A surface rich in charged and polar side chains is hard to bind, because every group that a binder covers gives up its water and needs something in return. The site here, on dihydroneopterin aldolase from Chlamydiia, is of this kind, with glutamates and glutamines on one helical stretch, an arginine and a lysine on another, and loops alongside.

Target sequence: MLGIVGFKNYRLSCIIGVYPYERKHPQELSIDVCYEIDFALITLSDDLSKAVCYASLAEFCSQVAQEGAYQMLETLAHELVLKLADKFSLHWVKVMIRKEKAISLASCTFVELEYGNRLST

Starting nanobody (VHH): QVQLVESGGGLVQPGGSLRLSCAASRSLDDLAYMGWYRQAPGKERESVASHFSEDLIRYADSVKGRFTISRDNAKNTVYLQMNSLKPEDTAVYYCTTTDILTGKKSWGQGTQVTVSS

Predicted starting complex, target first:
């Protein structure tokens, strides 16, 4: 039994963007992460040590973003899906990253990227 | 490109202490962070500690309470104070940073830390 889990609206502060003021002043991003797991494998044992911890995933997202100081959201999204899939052994992962006030009349800009293959039918 | 020079590695007995230093070729204010990674033989390089600001410092769970990262802006240097060292802390320790303007990552050459009786 395959299903999707994850978190929405995880907030972190990092350097992101190309403008000189953006390179000196951290900005808040909002990140959604979802991934596919086999519920039968995890819920059968009810064993937390067998499950991917949401807090660990979120902390890793913060670390990648903050160390990277990326210019483009597309680059951060690309790095996140690859590194999340590798570090947590995910066969499918999707991220959405929102950056507020990048365009004065828009509430946010965003990128959505997925990596891997869903095994669900 | 930012140049990083590590020093302070060596051989120490379990329970001992070492202080690693990393001198940067540029002002620390021009860097997104200063961090330490380590790599033990046959293992992947892993994050140990990262100093982003006074209000944002990260430690690996395996070193929390034992290691302290700090910075000296006047010397463009970051320190890793390692206390209560264990054999599993044996690794090559690498300093790393990202240039805040370019986003380019730089690594030092590494310094060996060996913890054995």
């Amino acid at each position: 039994m395959l299903g999707i889990v994850g978190f929405k609206n995880y907030r972190l502060s990092c350097i992101i963007g190309v403008y000189p003021y953006e390179r000196k002043h951290p900005q808040e991003l909002s990140i959604d992460v979802c991934y596919e797991i086999d519920f039968a494998l995890i819920t059968l044992s009810d064993d937390l040590s067998k499950a991917v911890c949401y807090a660990s995933l979120a902390e890793f997202c913060s670390q990648v973003a903050q160390e990277g100081a990326y210019q483009m959201l597309e680059t951060l999204a690309h790095e996140l899906v690859l590194k999340l899939a590798d570090k947590f052994s995910l066969h499918w992962v999707k991220v959405m990253i929102r950056k507020e006030k990048a365009i004065s009349l828009a509430s946010c800009t965003f990128v959505e990227l997925e990596y891997g293959n869903r095994l669900s039918t | 490109q930012v140049q990083l020079v590590e020093s302070g590695g060596g051989l120490v007995q379990p329970g001992g202490s070492l202080r690693l230093s990393c001198a940067a070729s540029r002002s620390l204010d021009d860097l997104a962070y200063m961090g330490w990674y380590r790599q033990a033989p046959g293992k992947e390089r892993e994050s140990v500690a990262s100093h982003f600001s006074e209000d944002l410092i990260r430690y690996a769970d395996s070193v929390k309470g034992r290691f302290t990262i700090s910075r000296d802006n006047a010397k463009n240097t970051v320190y890793l104070q390692m206390n209560s060292l264990k054999p599993e802390d044996t690794a090559v320790y690498y300093c790393t940073t990202t240039d805040i303007l370019t986003g380019k990552k730089s690594w030092g050459q590494g310094t060996q830390v060996t913890v054995s009786s």

Residues are numbered sequentially along each chain, without an antibody numbering scheme. All structures and outcomes here are computer predictions of binding, and none has been measured.

At the outset, the binder's Y33, Y37, F52, T98 and K105 surround target E67, while its R58 pairs with target E59. Binder I100 and L101, in CDR3, lie against target R23. Each mutant is compared with the parent sequence, meaning the best design up to that point.

What does I100Q, which puts an amide in place of a hydrocarbon in CDR3, do to the interface?

Result: The modelled interface improves, and this mutant becomes the parent sequence. Binder I100 packs against target I15 and R23, with a backbone hydrogen bond to R23. Glutamine gives up the packing on R23, keeps the other contacts and adds a hydrogen bond to the R23 backbone. Binder S50, L101 and T102 also gain hydrogen bonds, to target E67, R23 and Q71 respectively. Glutamine probably suits this spot because it can both cover the isoleucine and satisfy a backbone group.

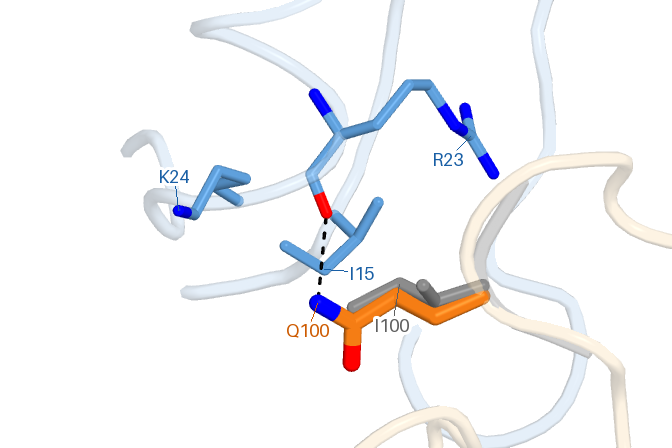
I100Q near target I15, R23 and K24, with the old side chain in gray, the new one in orange and target residues in blue. Here and below, any dashes link polar atoms that lie close in one sampled model; a bond that most other predictions lack is treated as absent in the text.

How does Y33F+L56N+L101Q, with one mutation in each CDR, fare?

Result: It is predicted to be advantageous, and all three mutations are carried forward. Binder L56 only grazes target Q66, whereas asparagine hydrogen bonds to it. F33 packs on target E67 as tyrosine does, and Q101 retains leucine's contacts with target R23. The new amide pairing is a plausible source of the gain, but the three effects cannot be separated.

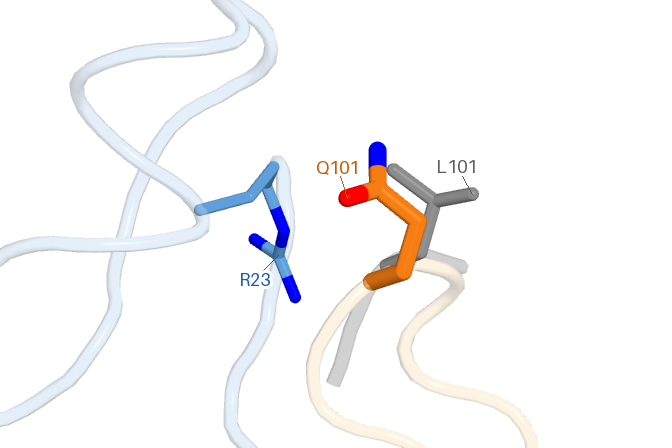
L101Q beside target R23.

What happens when G103D adds a carboxylate to CDR3?

Result: The mutation is predicted to be tolerated, with no real change, so the parent sequence stays. Binder G103 scarcely reaches target R23, G68 and A69. Aspartate rests against target Q71 but forms no salt bridge with R23, which may be why the charge brings no benefit.

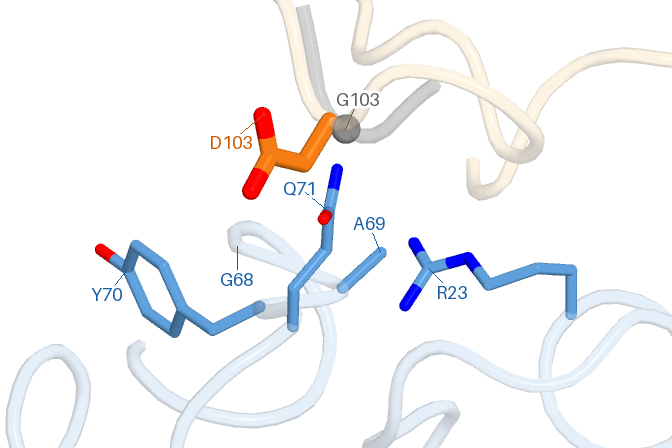
G103D with target R23, G68, A69, Y70 and Q71.

How does the binder respond to A32V+F33P+N56D in CDR1 and CDR2?

Result: The modelled interface deteriorates sharply, and no reliable pose emerges. In the parent sequence, A32 lies at the fringe of target Q66 and A69, F33 packs on E67 and N56 bonds to Q66. Proline removes the aromatic ring and constrains the backbone, while aspartate cannot donate a hydrogen bond as asparagine can. Either could contribute, as could the bulkier valine.

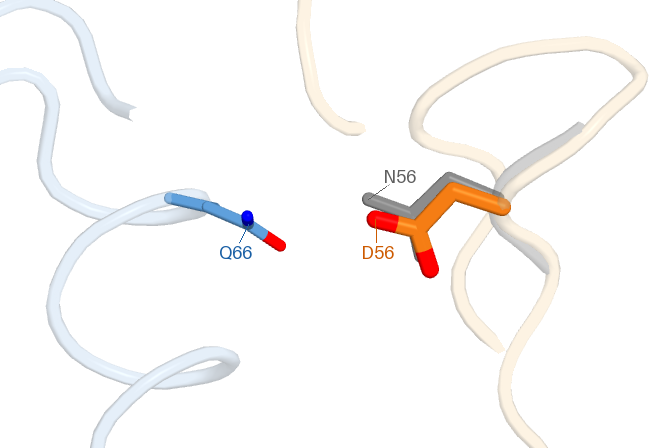
N56D overlaid on the parent pose, with target Q66.

What is the effect of F33H+R58S+Q100Y, spread over the three CDRs?

Result: The combination is predicted to impair binding severely. Binder H33 still packs on target E67 and adds Q66, and S58 touches E59 where arginine lies against Q63. Y100 covers target I15, R23 and K24 but lacks glutamine's bond to the R23 backbone. Binder S50 and F52 both lose their contacts with E67, and F52 gains others with target S13, C14 and P26. The new packing apparently fails to make up for the looser hold on E67.

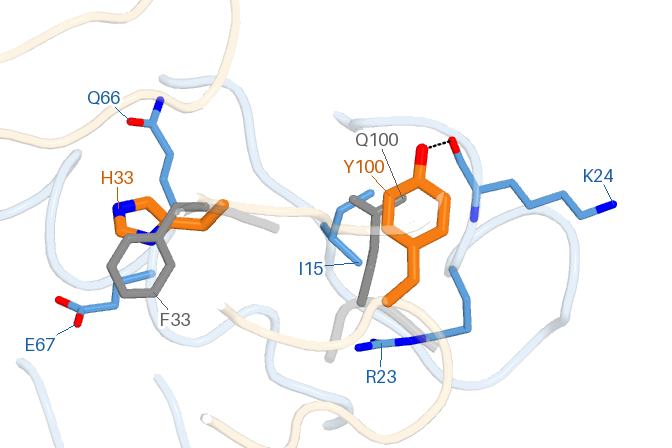
Q100Y and F33H with target I15, R23, K24, Q66 and E67.

How does F33L+S50D+F52L, exchanging two rings for leucines and a serine for an acid, turn out?

Result: It is predicted to be highly damaging, and the binder cannot be placed with confidence. All three original residues contact target E67: F33 and F52 by packing, S50 by a hydrogen bond. Aspartate would bring a negative charge up to that glutamate, and leucines lack the flat faces of the rings, though no single mutation can be blamed from this mutant.

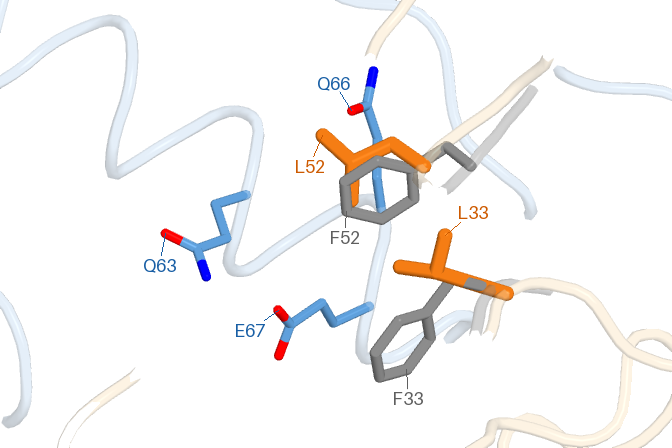
F52L and F33L overlaid on the parent pose, with target Q63, Q66 and E67.

What follows from F52H+N56R+T98S in CDR2 and CDR3?

Result: The modelled interface deteriorates. Binder H52 keeps phenylalanine's packing on target Q66 but not on E67. R56 merely brushes target S13 and Q66, so asparagine's hydrogen bond is gone, and binder S50 loses its bond to E67. S98 preserves threonine's bond to the E67 backbone, which suggests that the trouble lies mainly in CDR2.

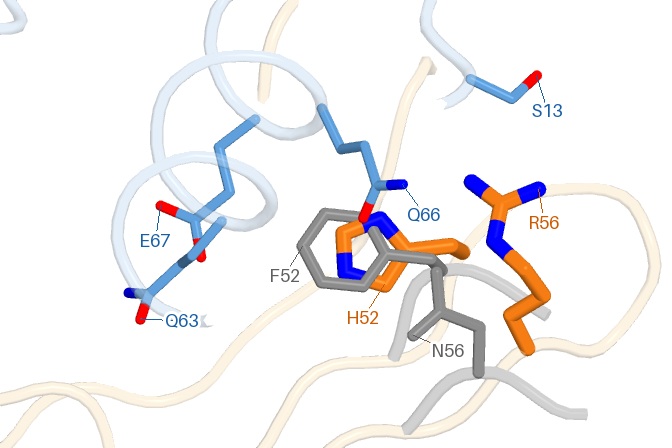
F52H and N56R with target S13, Q63, Q66 and E67.

What about F33Y+Q100I+T102S, which restores two starting residues and trims a threonine?

Result: These mutations are predicted to impair binding. Binder Y33 packs on target E67 just as phenylalanine does. I100 packs on target R23, but glutamine's contact with I15 and its bond to the R23 backbone disappear. S102 lacks the backbone hydrogen bond that T102 makes to target Q71, and binder Q101 loses its own to R23. This agrees with the earlier gain from I100Q, although T102S may share the responsibility.

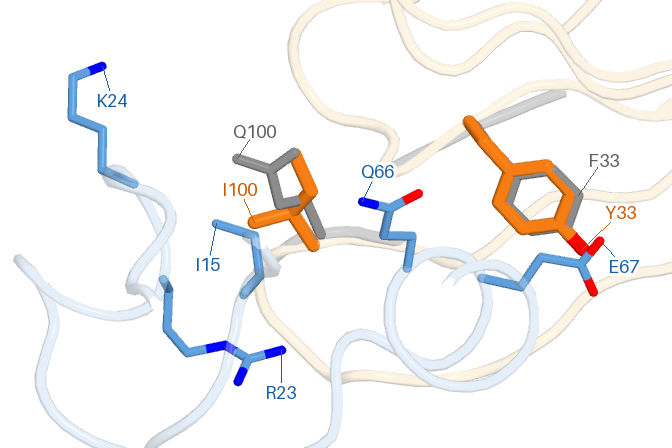
Q100I and F33Y with target I15, R23, K24, Q66 and E67.

How does F52I+T98Y+G103F, which removes a ring from CDR2 and adds two to CDR3, compare?

Result: Predicted binding is far poorer, with no dependable pose. Isoleucine replaces the binder ring that lies on target Q66 and E67. Tyrosine is probably too large to reproduce the short hydrogen bond from T98 to the E67 backbone. Position 103 accepts aspartate, but whether it has room for phenylalanine remains unresolved.

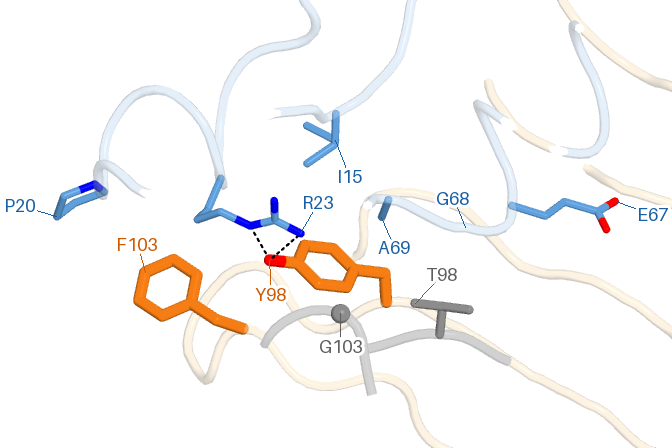
T98Y and G103F with target I15, P20, R23, E67, G68 and A69.

What does S50T+N56Y+Q100H, a set of exchanges among polar residues, do?

Result: It is predicted to be very damaging, and no convincing complex forms. In the parent sequence, these positions hydrogen bond to target E67, Q66 and the R23 backbone respectively. The replacements can all form hydrogen bonds too, but their bulk and shape differ, so they may be unable to reach the same partners.

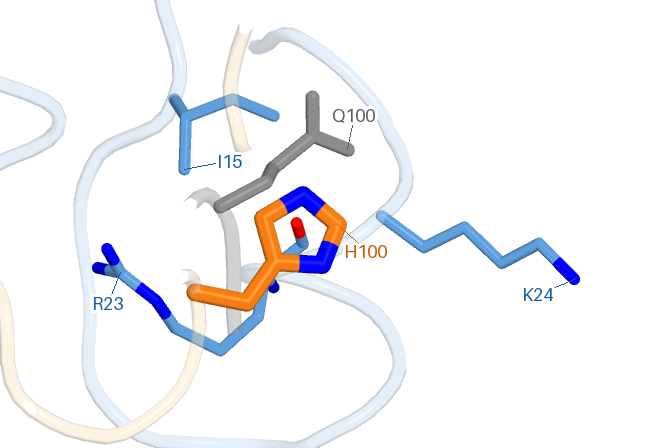
Q100H with target I15, R23 and K24.

What happens when F33R alone brings a positive charge into CDR1?

Result: The modelled interface deteriorates drastically, leaving no trustworthy pose. Binder F33 packs on target E67, so arginine might seem a natural partner for the acid. The outcome suggests that a flexible, charged chain cannot replace the packing of a ring here.

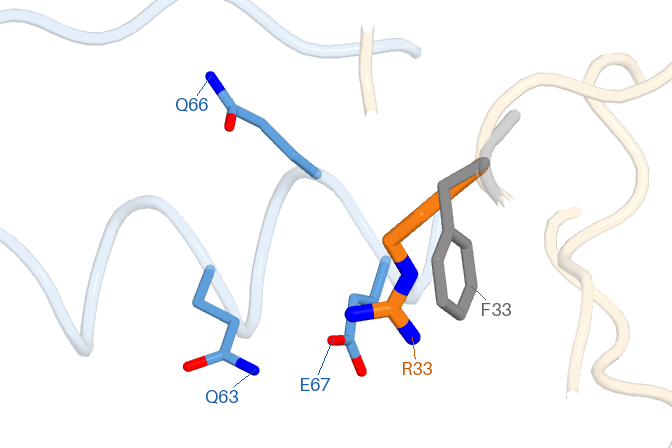
F33R overlaid on the parent pose, with target Q63, Q66 and E67.

How does L28F+R58M+K105R, which alters all three CDRs, fare?

Result: It is predicted to improve binding and becomes the parent sequence. By this stage binder R58 packs on target Q63 without its starting salt bridge, and K105 hardly reaches E67. Methionine lies along target E59, S62 and Q63, and R105 forms a salt bridge with E67. Neither residue at binder position 28 makes steady contact. Broader packing on the helix and the restored ion pair are both plausible contributors.

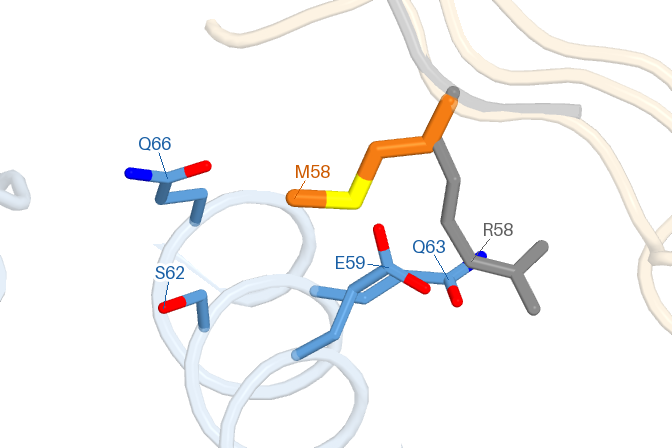
R58M with target E59, S62, Q63 and Q66.

What comes of S50K+Q100E+Q101A, which introduces two opposite charges and shortens a CDR3 side chain?

Result: The mutant is predicted to impair binding greatly and has no credible pose. Lysine may be too long for the place where binder S50 bonds to target E67. Glutamate lacks the amide with which Q100 can donate to the R23 backbone, and alanine offers less than Q101 to pack on R23. Charges that look complementary to the target are not enough in this combination.

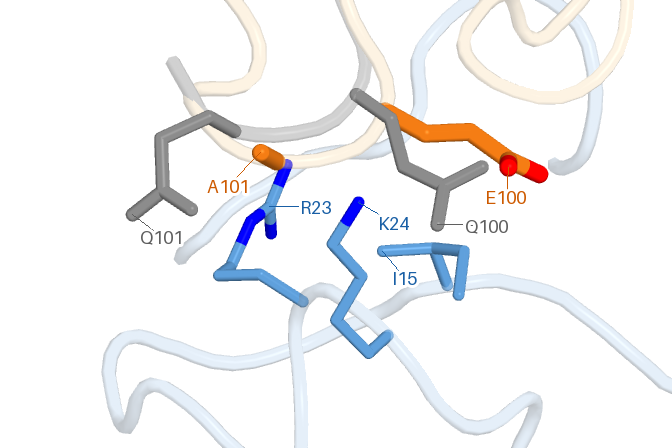
Q100E and Q101A with target I15, R23 and K24.

What is the outcome of N56F+Q101S+G103R in CDR2 and CDR3?

Result: The modelled interface deteriorates badly, and the binder shifts. F56 trades the hydrogen bond to target Q66 for packing on S13, C14, I15 and P26. S101 loses hold of target R23, and R103 rests on target Y70. Binder Y37 and S53 gain bonds to Q63 and the K24 backbone, but binder S47 and S50 lose theirs to Q63 and E67. The new contacts seem a poor exchange for the old.

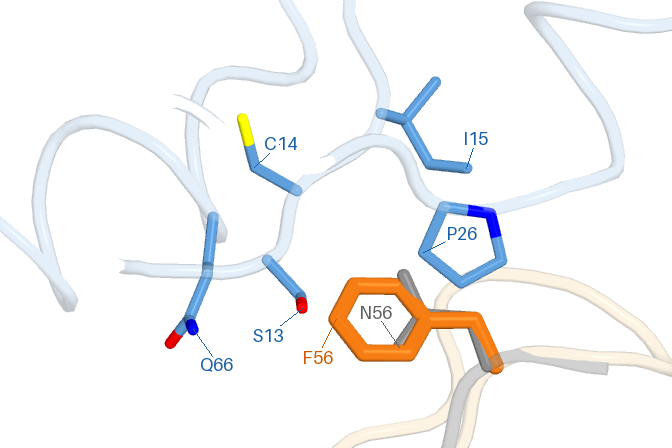
N56F with target S13, C14, I15, P26 and Q66, the parent laid onto the mutant's pose.

What does F33L, a swap of one hydrophobic CDR1 residue for another, do by itself?

Result: It is predicted to be severely damaging, with no reliable placement of the binder. Hydrophobicity alone apparently cannot substitute for the ring that packs on target E67. This mutation would also be enough to account for the earlier outcome of F33L+S50D+F52L.

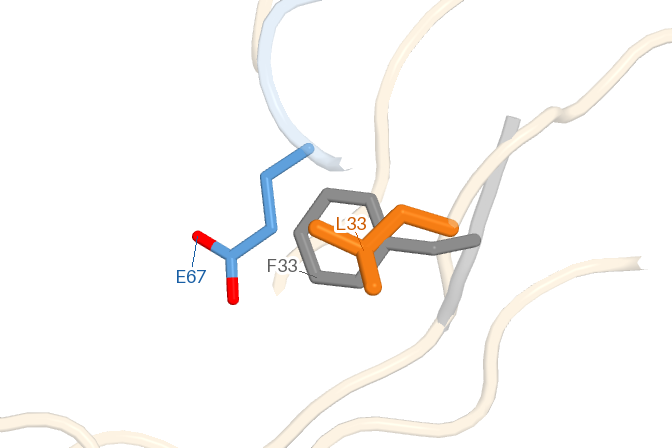
F33L overlaid on the parent pose, with target E67.

How does A32D+F52D+G103A, with two new acids and an added methyl group, compare?

Result: The modelled interface deteriorates steeply, and the pose becomes uncertain. Binder F52 packs across target Q63, Q66 and E67 in the parent sequence. Aspartate would remove that cover and put a like charge near E67, making it a likelier culprit than the mutations at the peripheral positions 32 and 103.

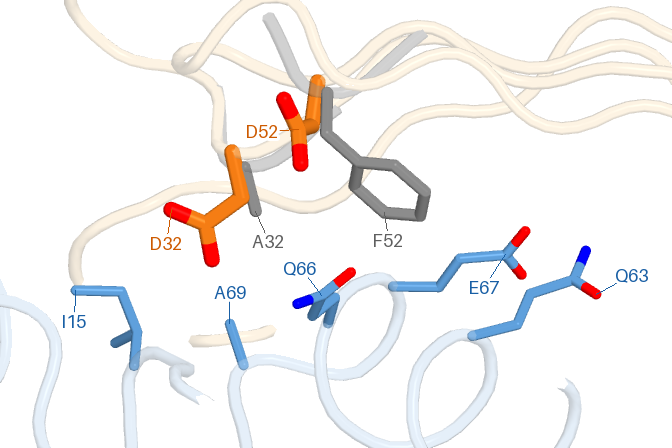
F52D and A32D overlaid on the parent pose, with target I15, Q63, Q66, E67 and A69.

What happens with F52W+N56F+T98S, which enlarges two CDR2 residues and shrinks one in CDR3?

Result: Predicted binding is heavily impaired, and the binder docks differently. W52 leaves target Q66 and E67 for S56, E59, F60 and K87, while still touching Q63 and now hydrogen bonding to it. F56 abandons Q66 for target F60, K83, D86 and K87, and S98 has no lasting contact. Both mutants carrying N56F move, hinting that this ring favors other surfaces, though it is never tested alone.

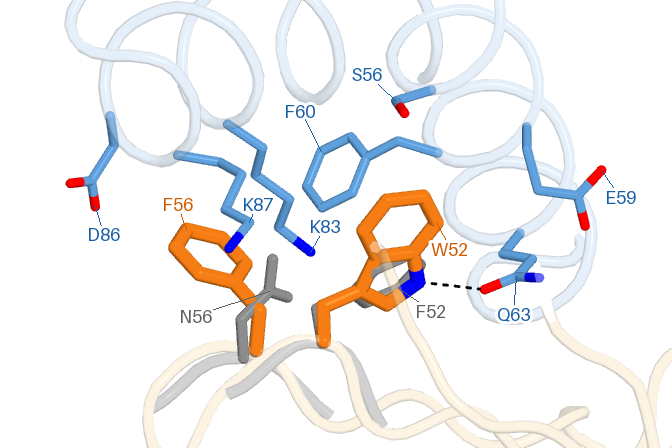
F52W and N56F with target S56, E59, F60, Q63, K83, D86 and K87, the parent laid onto the mutant's pose.

What is the effect of F33N+M58S+T98V, with one mutation per CDR?

Result: It is predicted to be very damaging and yields no well-defined complex. Asparagine removes the binder's ring from target E67, and serine is too short to match methionine's reach along E59, S62 and Q63. Valine has threonine's shape but no hydroxyl for the E67 backbone. Given the single mutants at position 33, losing that ring may be sufficient.

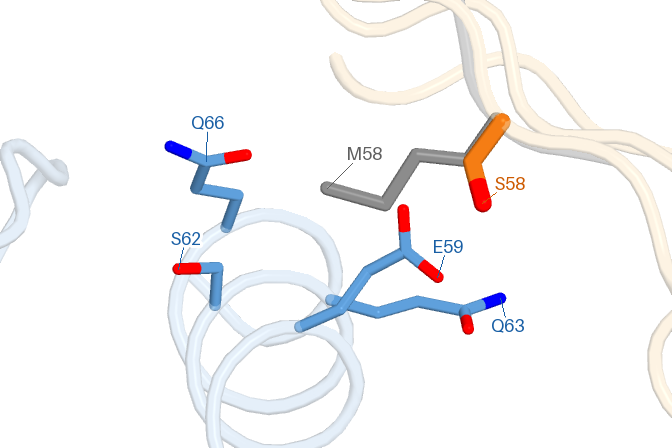
M58S overlaid on the parent pose, with target E59, S62, Q63 and Q66.

The best design overall is the starting nanobody with L28F+Y33F+L56N+R58M+I100Q+L101Q+K105R. Its interface is modelled with confidence, and it is predicted to bind far better than the start.

Final sequence: QVQLVESGGGLVQPGGSLRLSCAASRSFDDLAFMGWYRQAPGKERESVASHFSEDNIMYADSVKGRFTISRDNAKNTVYLQMNSLKPEDTAVYYCTTTDQQTGKRSWGQGTQVTVSS

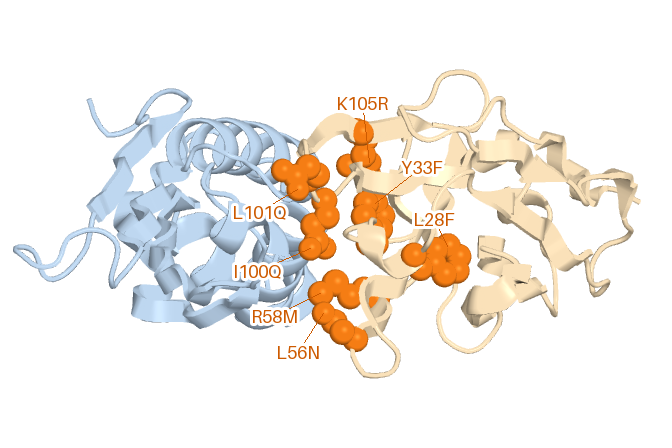
The whole final complex, with the target in pale blue, the binder in pale orange and the side chains that differ from the start as orange spheres.

The predictions favor a binder built around target E67. Phenylalanine or tyrosine at binder position 33 and phenylalanine at 52 pack against it, Y37 and S50 hydrogen bond to it, T98 bonds to its backbone, and R105 supplies the opposite charge. Along the same helix, the favored design has S47 bonding to target Q63, a small amide at 56 for Q66, and methionine at 58 lying over E59, S62 and Q63. In CDR3, glutamine at 100 joins target I15 to the R23 backbone, while the backbones of binder residues 101 and 102 hold R23 and Q71.

The clearest thing to avoid is losing the ring at position 33, where leucine and arginine are each predicted to be highly damaging. With less certainty, since the mutations come in groups, the predictions also disfavor replacing F52, putting charge or bulk at 50, enlarging 56 or 98, and giving up the amide at 100.